The target is a head-tail adaptor protein from Sphingobium, possibly a single domain of it: MKSGPRHDLIVIERATITRNPYNEPVETWTEYCREYAAVYYGNGTEQREAAQTQASQVASFEVLANSKTRTISVTDRISFGGGLWDIRSVAPIGRDGVKINAVRAAA

The starting binder is a nanobody (VHH) of 123 residues: EVQLVESGGGLVQPGGSLTLSCAASGFIYNNRVMAWYRQAPGKKRELVAYINGGGEALYMDSVKGRFTISRDNAKNSVYLQMNSLRAEDTAVYYCAKTSRFSEELSESSFDYWGQGTLVTVSS

Predicted starting complex, target first:
């Protein structure tokens, strides 16, 4: 993949349920990995379809393949652009890349 | 639109077992918390168990070791295996799901609720 488009840092987060100091349940999201990504926003048609499915924005994140990015799953989430993103699918791009299709989580 | 439908409730003797199922339809995010709550007559609705998208679970103390929550993301379903049932487990059991990310997992965090399934534990 070209180095120029991958200039946006994204954070992949993974969740655990823990208890806080008051013994109350908390879902804690911690960094699994951080990667420079090429970010491609969906076109108007894709964003309209996402709105009909209660999603606000659609994007693809392309990152280099490595031992961590190959293990990203649909149960992880992305922190990027001041928002959180639900992962819809993860697929390889040739030998060297990973494409993550995501939908911005509702505020 | 999201709908949650519980099933598997019924009448069972003390010491018995039941499996509750909750099927979700519509648009579902795999990384949301799902939970079982229960409400006995005249009492407040109380948490039974939480499960996150990765399958990690947390239980109220009174059911720990007797109940097991699990999920099948491919079927958009969550389950509650209830063993060693006691009379005090008699309640309407509700399936619930969060719609957004929340660090505090309280009853108000859950935006989607099923209609409930009755479990009666009686000799």
């Amino acid at each position: 993949m070209k180095s120029g488009p991958r200039h946006d840092l994204i954070v992949i987060e993974r969740a655990t349920i823990t208890r806080n100091p008051y013994n109350e349940p908390v879902e804690t999201w911690t960094e699994y990995c951080r990667e420079y990504a090429a970010v491609y926003y969906g076109n108007g048609t894709e964003q309209r379809e996402a709105a009909q499915t209660q999603a606000s924005q659609v994007a693809s994140f392309e990152v280099l393949a490595n031992s961590k990015t190959r293990t990203i799953s649909v149960t992880d989430r992305i922190s990027f652009g001041g928002g959180l993103w639900d992962i819809r699918s993860v697929a390889p791009i040739g030998r060297d890349g990973v494409k993550i299709n995501a939908v911005r989580a509702a505020a | 639109e999201v709908q949650l439908v519980e099933s598997g409730g019924g009448l069972v003797q003390p010491g018995g077992s039941l499996t509750l199922s909750c099927a979700a339809s519509g648009f579902i995010y795999n990384n949301r918390v799902m939970a079982w709550y229960r409400q006995a007559p005249g009492k407040k609705r109380e948490l039974v168990a939480y499960i996150n998208g990765g399958g990690e679970a947390l239980y109220m103390d009174s059911v720990k070791g007797r109940f097991t929550i699990s999920r099948d993301n491919a079927k958009n379903s969550v389950y509650l295996q209830m063993n060693s049932l006691r009379a005090e487990d008699t309640a309407v059991y509700y399936c619930a799901k969060t719609s957004r990310f929340s660090e505090e997992l309280s009853e108000s965090s859950f935006d989607y609720w099923g209609q409930g399934t009755l479990v009666t534990v009686s000799s």

Residues are numbered sequentially along each chain, not by an antibody scheme. The site consists mostly of β-strands, and all three binding loops reach it. CDR1 lies against target residues Val74 to Asp76, Asp86 and Arg88. CDR2 covers the target's Thr16, Ile17, Arg19 and Pro25. CDR3 pairs with the backbone of target Pro25 and Glu27 and rests a ring near target Trp29.

All structures and outcomes here are computed predictions, untested by experiment. Each round is compared with the parent, the best design so far, and substitutions carry forward only when the variant improves on it.

## Round 1: E103F and L105R

Problem: Do E103F and L105R, both in CDR3, improve affinity?

Solution: No, predicted affinity drops. In the parent, binder Glu103 and Leu105 form backbone hydrogen bonds with target Glu27 and Pro25 respectively, and the leucine packs against both. The variant has no reliable pose, so its contacts cannot explain the loss.

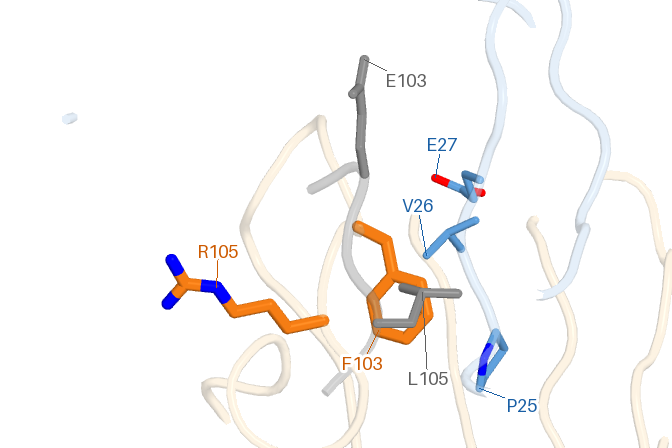
E103F and L105R beside target Pro25, Val26 and Glu27, with old side chains in gray, new ones in orange and target residues in blue. The close-ups each come from a single predicted structure, whose polar contacts are dashed; the text counts only contacts that most of the models share.

## Round 2: V33W and L105V

Problem: How does a variant with V33W in CDR1 and L105V in CDR3 bind compared with the parent?

Solution: It is predicted to bind more weakly. Binder Val33 and Leu105 both lean on target Glu27 in the parent, and the variant cannot be placed with confidence. Tryptophan may be too bulky or valine too short, but the effects cannot be separated.

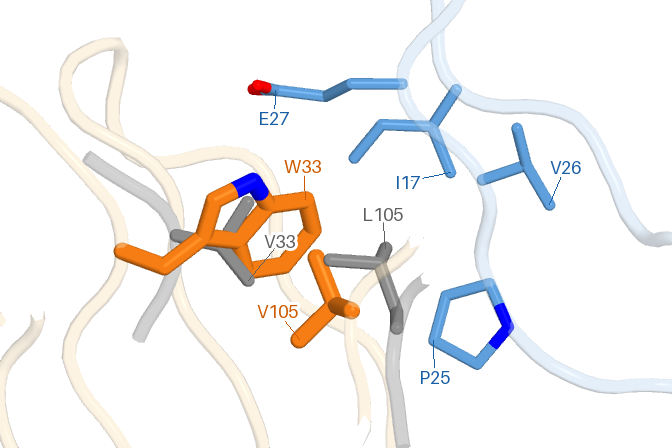
V33W and L105V with target Ile17, Pro25, Val26 and Glu27.

## Round 3: F101Y

Problem: Where does F101Y, in CDR3, rank against the parent?

Solution: Above it in predicted binding, so this becomes the new parent. Binder Phe101 sits among target Trp29, Arg77, Leu84, Asp86 and Ala105. Tyrosine keeps that packing and adds a hydrogen bond to Asp86, whose carboxylate is a natural partner for a hydroxyl. That bond plausibly helps in this design, even though binder Glu104 now lies near the similarly charged target Glu24.

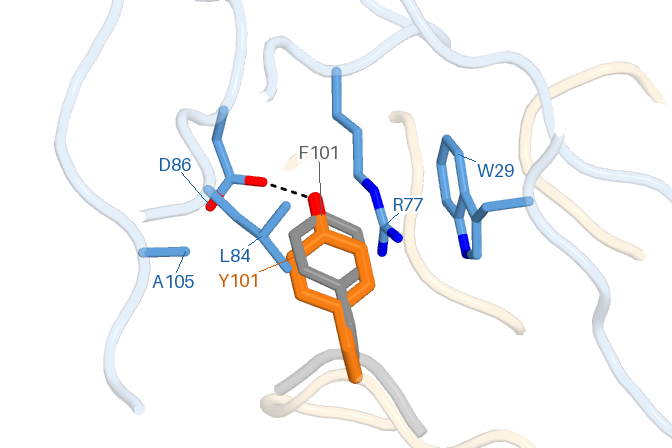
F101Y among target Trp29, Arg77, Leu84, Asp86 and Ala105.

## Round 4: I51N

Problem: Is I51N, in CDR2, a gain, a loss or neutral for binding?

Solution: A large predicted loss. Binder Ile51 only grazes target Ile17, and the variant has no dependable pose, so contacts explain little. The isoleucine may support the loop from within, a job poorly suited to polar asparagine.

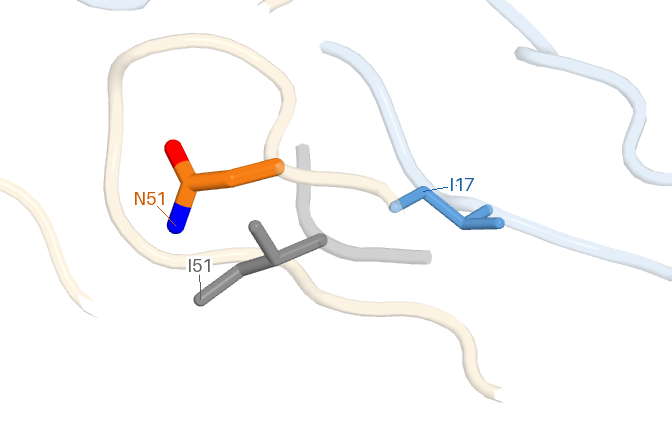
I51N near target Ile17.

## Round 5: Y101M

Problem: What is the verdict on Y101M, in CDR3?

Solution: Detrimental to predicted binding. Methionine still touches target Arg77 and Leu84, but gives up the tyrosine's contacts with Trp29, Asp86 and Ala105, including the hydrogen bond. Binder Asn30 and Asn31 lose contacts too. A flexible chain seems to fill this space less well than a flat ring.

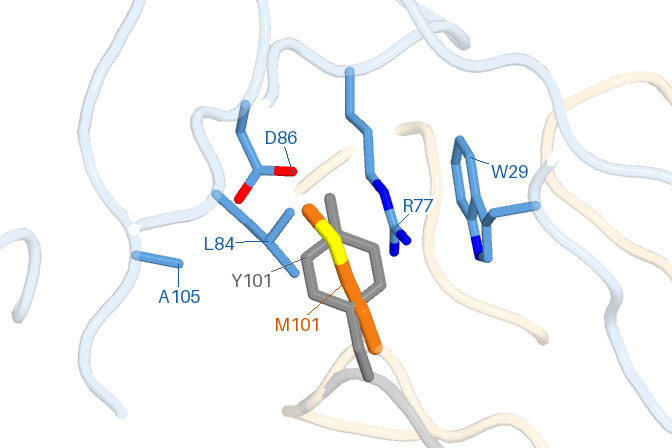
Y101M among target Trp29, Arg77, Leu84, Asp86 and Ala105.

## Round 6: E56T

Problem: Does E56T, in CDR2, improve affinity?

Solution: No, computed affinity falls. In the parent, Glu56 rests on target Thr16 and hydrogen-bonds to the backbone of Ile17, whereas threonine merely packs against Ile17. Elsewhere, new contacts form with target Arg88 and Ala107, while binder Tyr29 leaves target Asp86. The missing hydrogen bond is a likely cost.

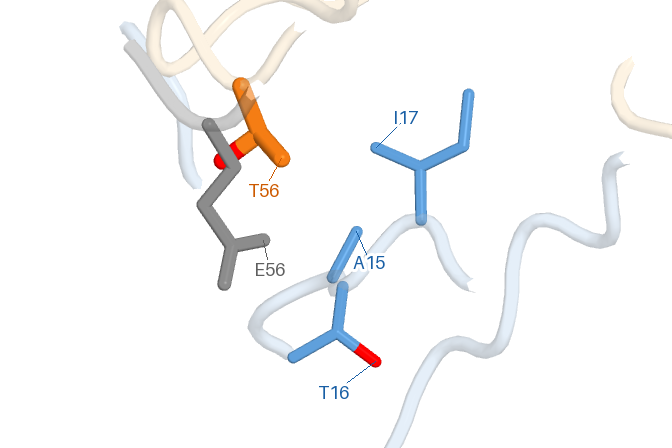
E56T beside target Ala15, Thr16 and Ile17.

## Round 7: N31M

Problem: How does N31M, in CDR1, change binding relative to the parent?

Solution: The variant is expected to bind more weakly. Binder Asn31 packs against target Trp29 and Thr75 and hydrogen-bonds to Asp86 and the backbone of Asp76. Methionine lacks the amide for those bonds and finds no lasting contact. Binder Tyr29 and Asn30 also lose their packing, suggesting that Asn31 anchors the loop.

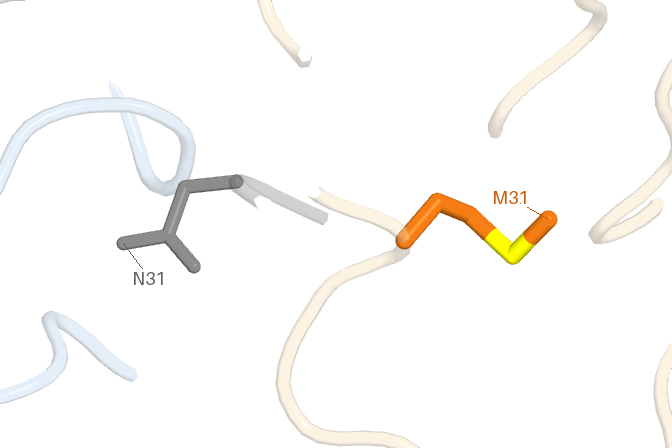
N31M with the old binder laid onto the new pose and no target residue near enough to draw.

## Round 8: N52E and L105V

Problem: How should a variant with N52E in CDR2 and L105V in CDR3 be ranked?

Solution: Far below the parent in predicted binding. Binder Asn52 and Leu105 both touch target Ile17 in the parent, and Leu105 also holds target Pro25. No trustworthy pose emerges for the variant. A charge beside greasy Ile17 could hurt, as could a shorter side chain at 105, but neither is tested alone.

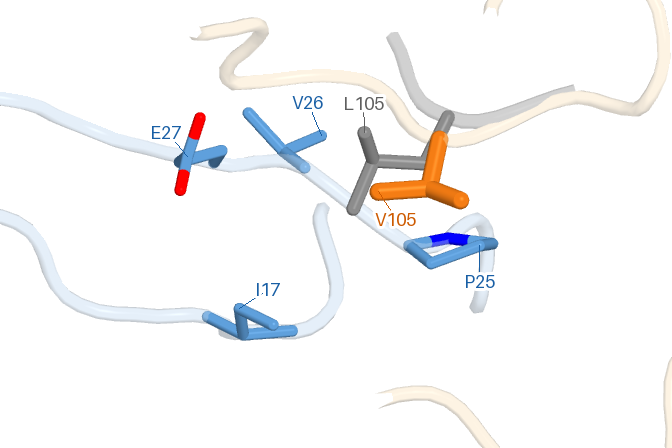
L105V, with the variant laid onto the earlier design's pose, beside target Ile17, Pro25, Val26 and Glu27.

## Round 9: N31E

Problem: Does N31E, in CDR1, count as a gain, a loss or neutral?

Solution: A large loss in modelled binding. The asparagine's hydrogen bonds to target Asp76 and Asp86 vanish. Glutamate only brushes target Val74, which binder Asn30 no longer packs against. A negative charge is probably unwelcome so near those aspartates.

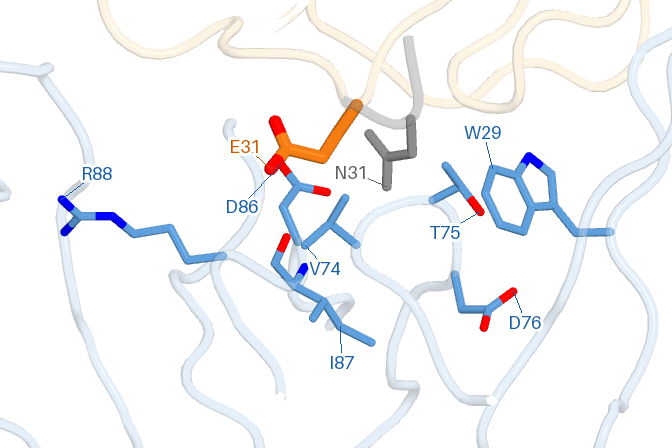
N31E with target Trp29, Val74 to Asp76, and Asp86 to Arg88.

## Round 10: Y29R

Problem: What is the verdict on Y29R, in CDR1?

Solution: Strongly beneficial to predicted binding, and the variant becomes the parent. Binder Tyr29 simply packs against target Asp86. Arginine keeps that contact and adds a salt bridge to it, plus a hydrogen bond to the backbone of target Arg104. Nearby, binder Phe27 gains packing with target Val103, and the backbone of binder Ile28 bonds to target Arg88. A long, positive hydrogen-bond donor appears well matched to this acidic spot.

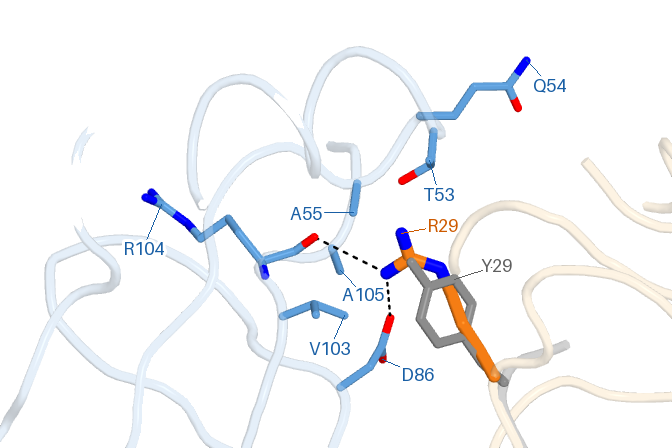
Y29R with target Thr53 to Ala55, Asp86, and Val103 to Ala105.

## Round 11: E56D

Problem: Does E56D, in CDR2, raise affinity?

Solution: No, predicted affinity is about steady, so Glu56 stays. Aspartate preserves both the packing with target Thr16 and the bond to the Ile17 backbone, suggesting that either carboxylate serves. A new bond from binder Asn52 to the backbone of target Ala15 brings no evident benefit.

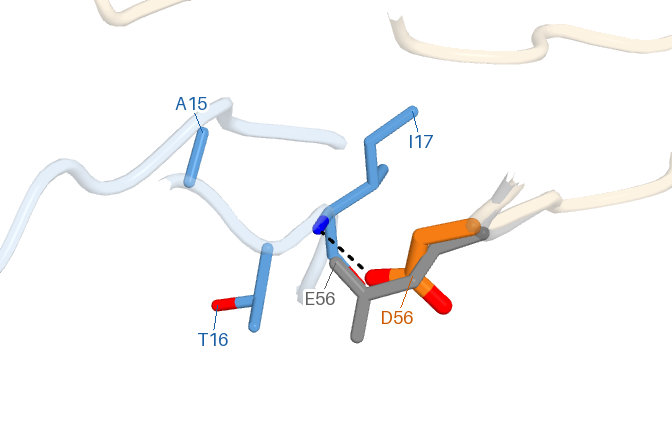
E56D beside target Ala15, Thr16 and Ile17.

## Round 12: N52R

Problem: How does the CDR2 variant N52R bind compared with the parent?

Solution: It is predicted to bind far more weakly. Where asparagine touches target Ile17, arginine reaches Trp29 and Thr75, bonding to the latter's backbone. The pose shifts, making new contacts with target Pro25 and Glu27 but detaching binder Phe27 and Ile28 from the patch around target Arg88. Accommodating the long side chain apparently costs CDR1 part of its grip.

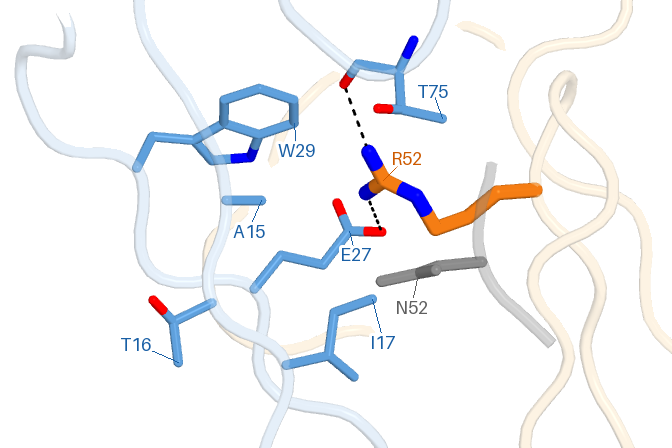
N52R with target Ala15 to Ile17, Glu27, Trp29 and Thr75.

## Round 13: N52I and E103Y

Problem: Where does a variant with N52I in CDR2 and E103Y in CDR3 rank?

Solution: Above the parent in predicted binding, and both substitutions carry forward. Binder Ile52 extends the old contact with target Ile17 to Ala15, Thr16 and Glu27. Binder Tyr103 keeps the backbone bond to target Glu27 and adds packing against Val26, while binder Leu58 picks up target Thr18. Better coverage of these strands is a plausible cause, though the credit cannot be divided.

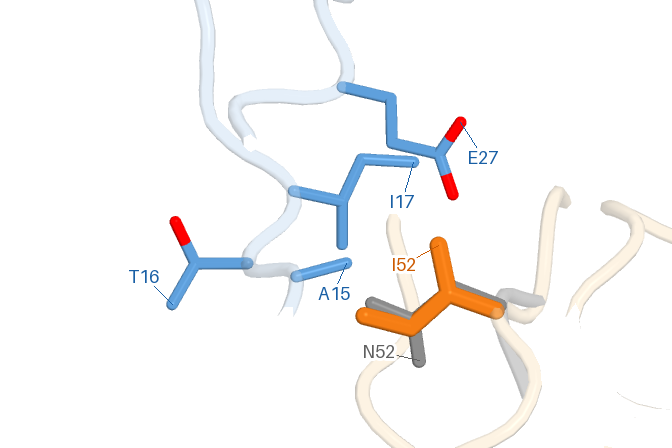
N52I beside target Ala15, Thr16, Ile17 and Glu27.

## Round 14: Y101F

Problem: Is the CDR3 reversion Y101F a gain, a loss or neutral?

Solution: Neutral in predicted binding, so Tyr101 stays. Phenylalanine retains the packing with target Trp29, Arg77 and Leu84 but cannot hydrogen-bond to Asp86. The hydroxyl matters less than in round 3, perhaps because binder Arg29 now also engages that aspartate.

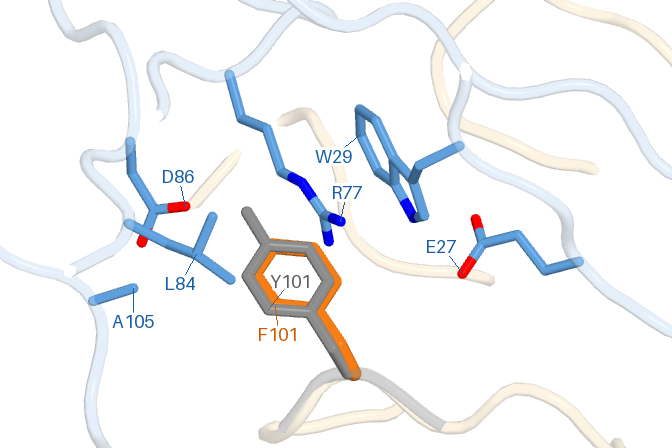
Y101F among target Glu27, Trp29, Arg77, Leu84, Asp86 and Ala105.

## Round 15: R29Y

Problem: What is the verdict on the CDR1 reversion R29Y?

Solution: Detrimental to computed binding. Tyrosine still touches target Asp86, but the salt bridge and the bond to the target's Arg104 backbone disappear. Binder Phe27 also lets go of target Val103, and binder Leu105 of target Ile17. This supports the idea that arginine's polar contacts are what make it useful.

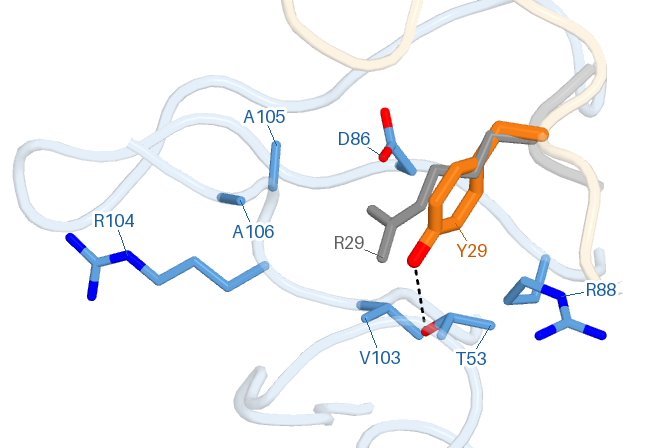
R29Y with target Thr53, Asp86, Arg88, and Val103 to Ala106.

## Round 16: Y101F and Y103F

Problem: Do Y101F and Y103F together, both in CDR3, improve affinity?

Solution: No, predicted affinity drops sharply. Binder Phe101 keeps its packing but loses the bond to target Asp86. Binder Phe103 only skims target Val26 and Glu27, and its backbone bond is gone. Since Y101F alone is neutral, the cause seems to be Y103F or the combination. The contacts do not show why removing a hydroxyl should loosen the backbone.

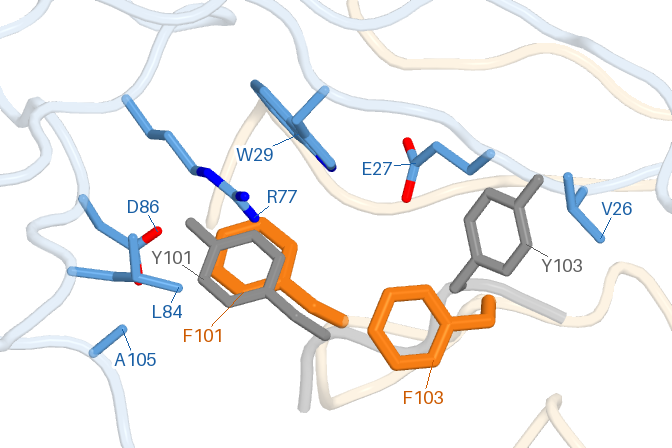
Y101F and Y103F with target Val26, Glu27, Trp29, Arg77, Leu84, Asp86 and Ala105.

## Round 17: N31K

Problem: How does the CDR1 variant N31K bind relative to the parent?

Solution: Much more weakly, by prediction. Lysine rests on target Val74 and makes neither of the asparagine's bonds to Asp76 and Asp86. Binder Arg32 also switches its salt bridge from target Asp86 to Glu27. Complementary charge apparently cannot replace the fit of a short amide.

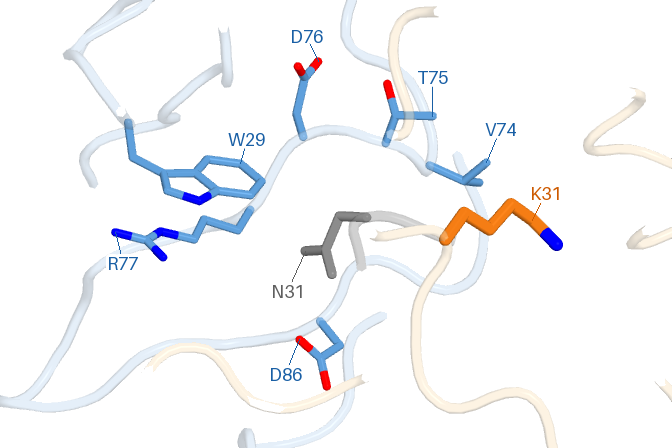
N31K with target Trp29, Val74 to Arg77, and Asp86.

## Round 18: R100I

Problem: How should R100I, in CDR3, be ranked against the parent?

Solution: About level in predicted binding, so Arg100 stays. The arginine packs against target Ala107 at the end of the chain, while isoleucine hardly reaches Ala106. This peripheral contact seems to contribute little.

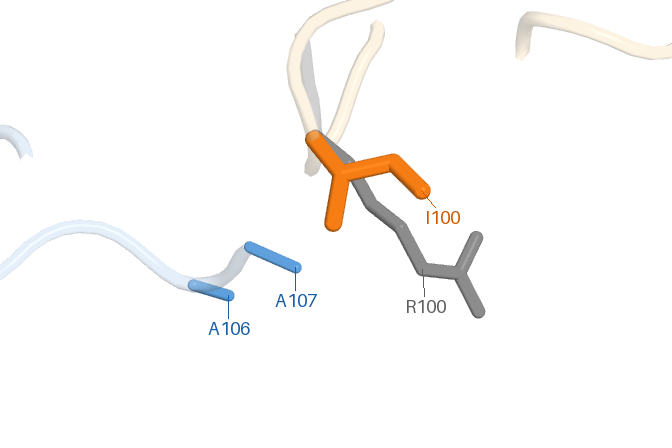
R100I near target Ala106 and Ala107.

## What this target wants

The best design comes from round 13. It carries Y29R, N52I, F101Y and E103Y, has a confidently modelled interface, and is predicted to bind far better than the start.

Its sequence is: EVQLVESGGGLVQPGGSLTLSCAASGFIRNNRVMAWYRQAPGKKRELVAYIIGGGEALYMDSVKGRFTISRDNAKNSVYLQMNSLRAEDTAVYYCAKTSRYSYELSESSFDYWGQGTLVTVSS

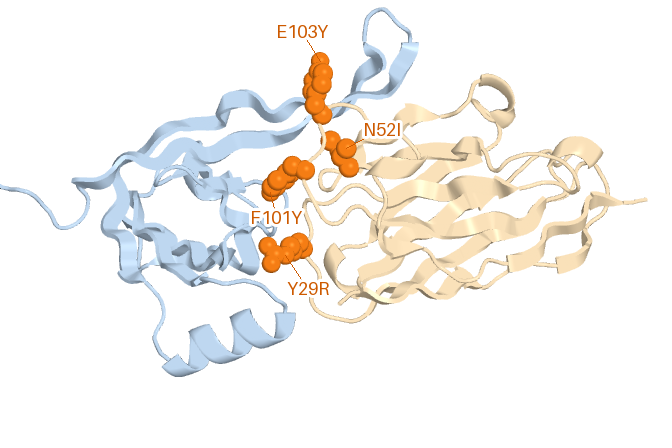
The whole final complex, with the target in pale blue, the binder in pale orange and side chains that differ from the start as orange spheres.

The predictions favor a binder that surrounds target Asp86 with well-placed hydrogen-bond donors. In CDR1, that means arginine at 29 and asparagine at 31, alongside the salt bridge from Arg32. Binder position 101 does best with an aromatic ring, and the value of its hydroxyl depends on the rest of the design.

Along the target strands bearing Ile17 and Pro25 to Glu27, the predictions favor close packing and intact backbone hydrogen bonds. The binder supplies these with Ile52 and Tyr103 as a pair, and with glutamate or aspartate at 56. Binder Ile51 is worth keeping despite its faint contact, as is Leu105, although that is only ever changed alongside another residue. Position 100 accepts either arginine or isoleucine.

The binder changes predicted to be worth avoiding are methionine, glutamate or lysine at 31, asparagine at 51, arginine at 52, threonine at 56, methionine at 101, and phenylalanine at 101 and 103 together.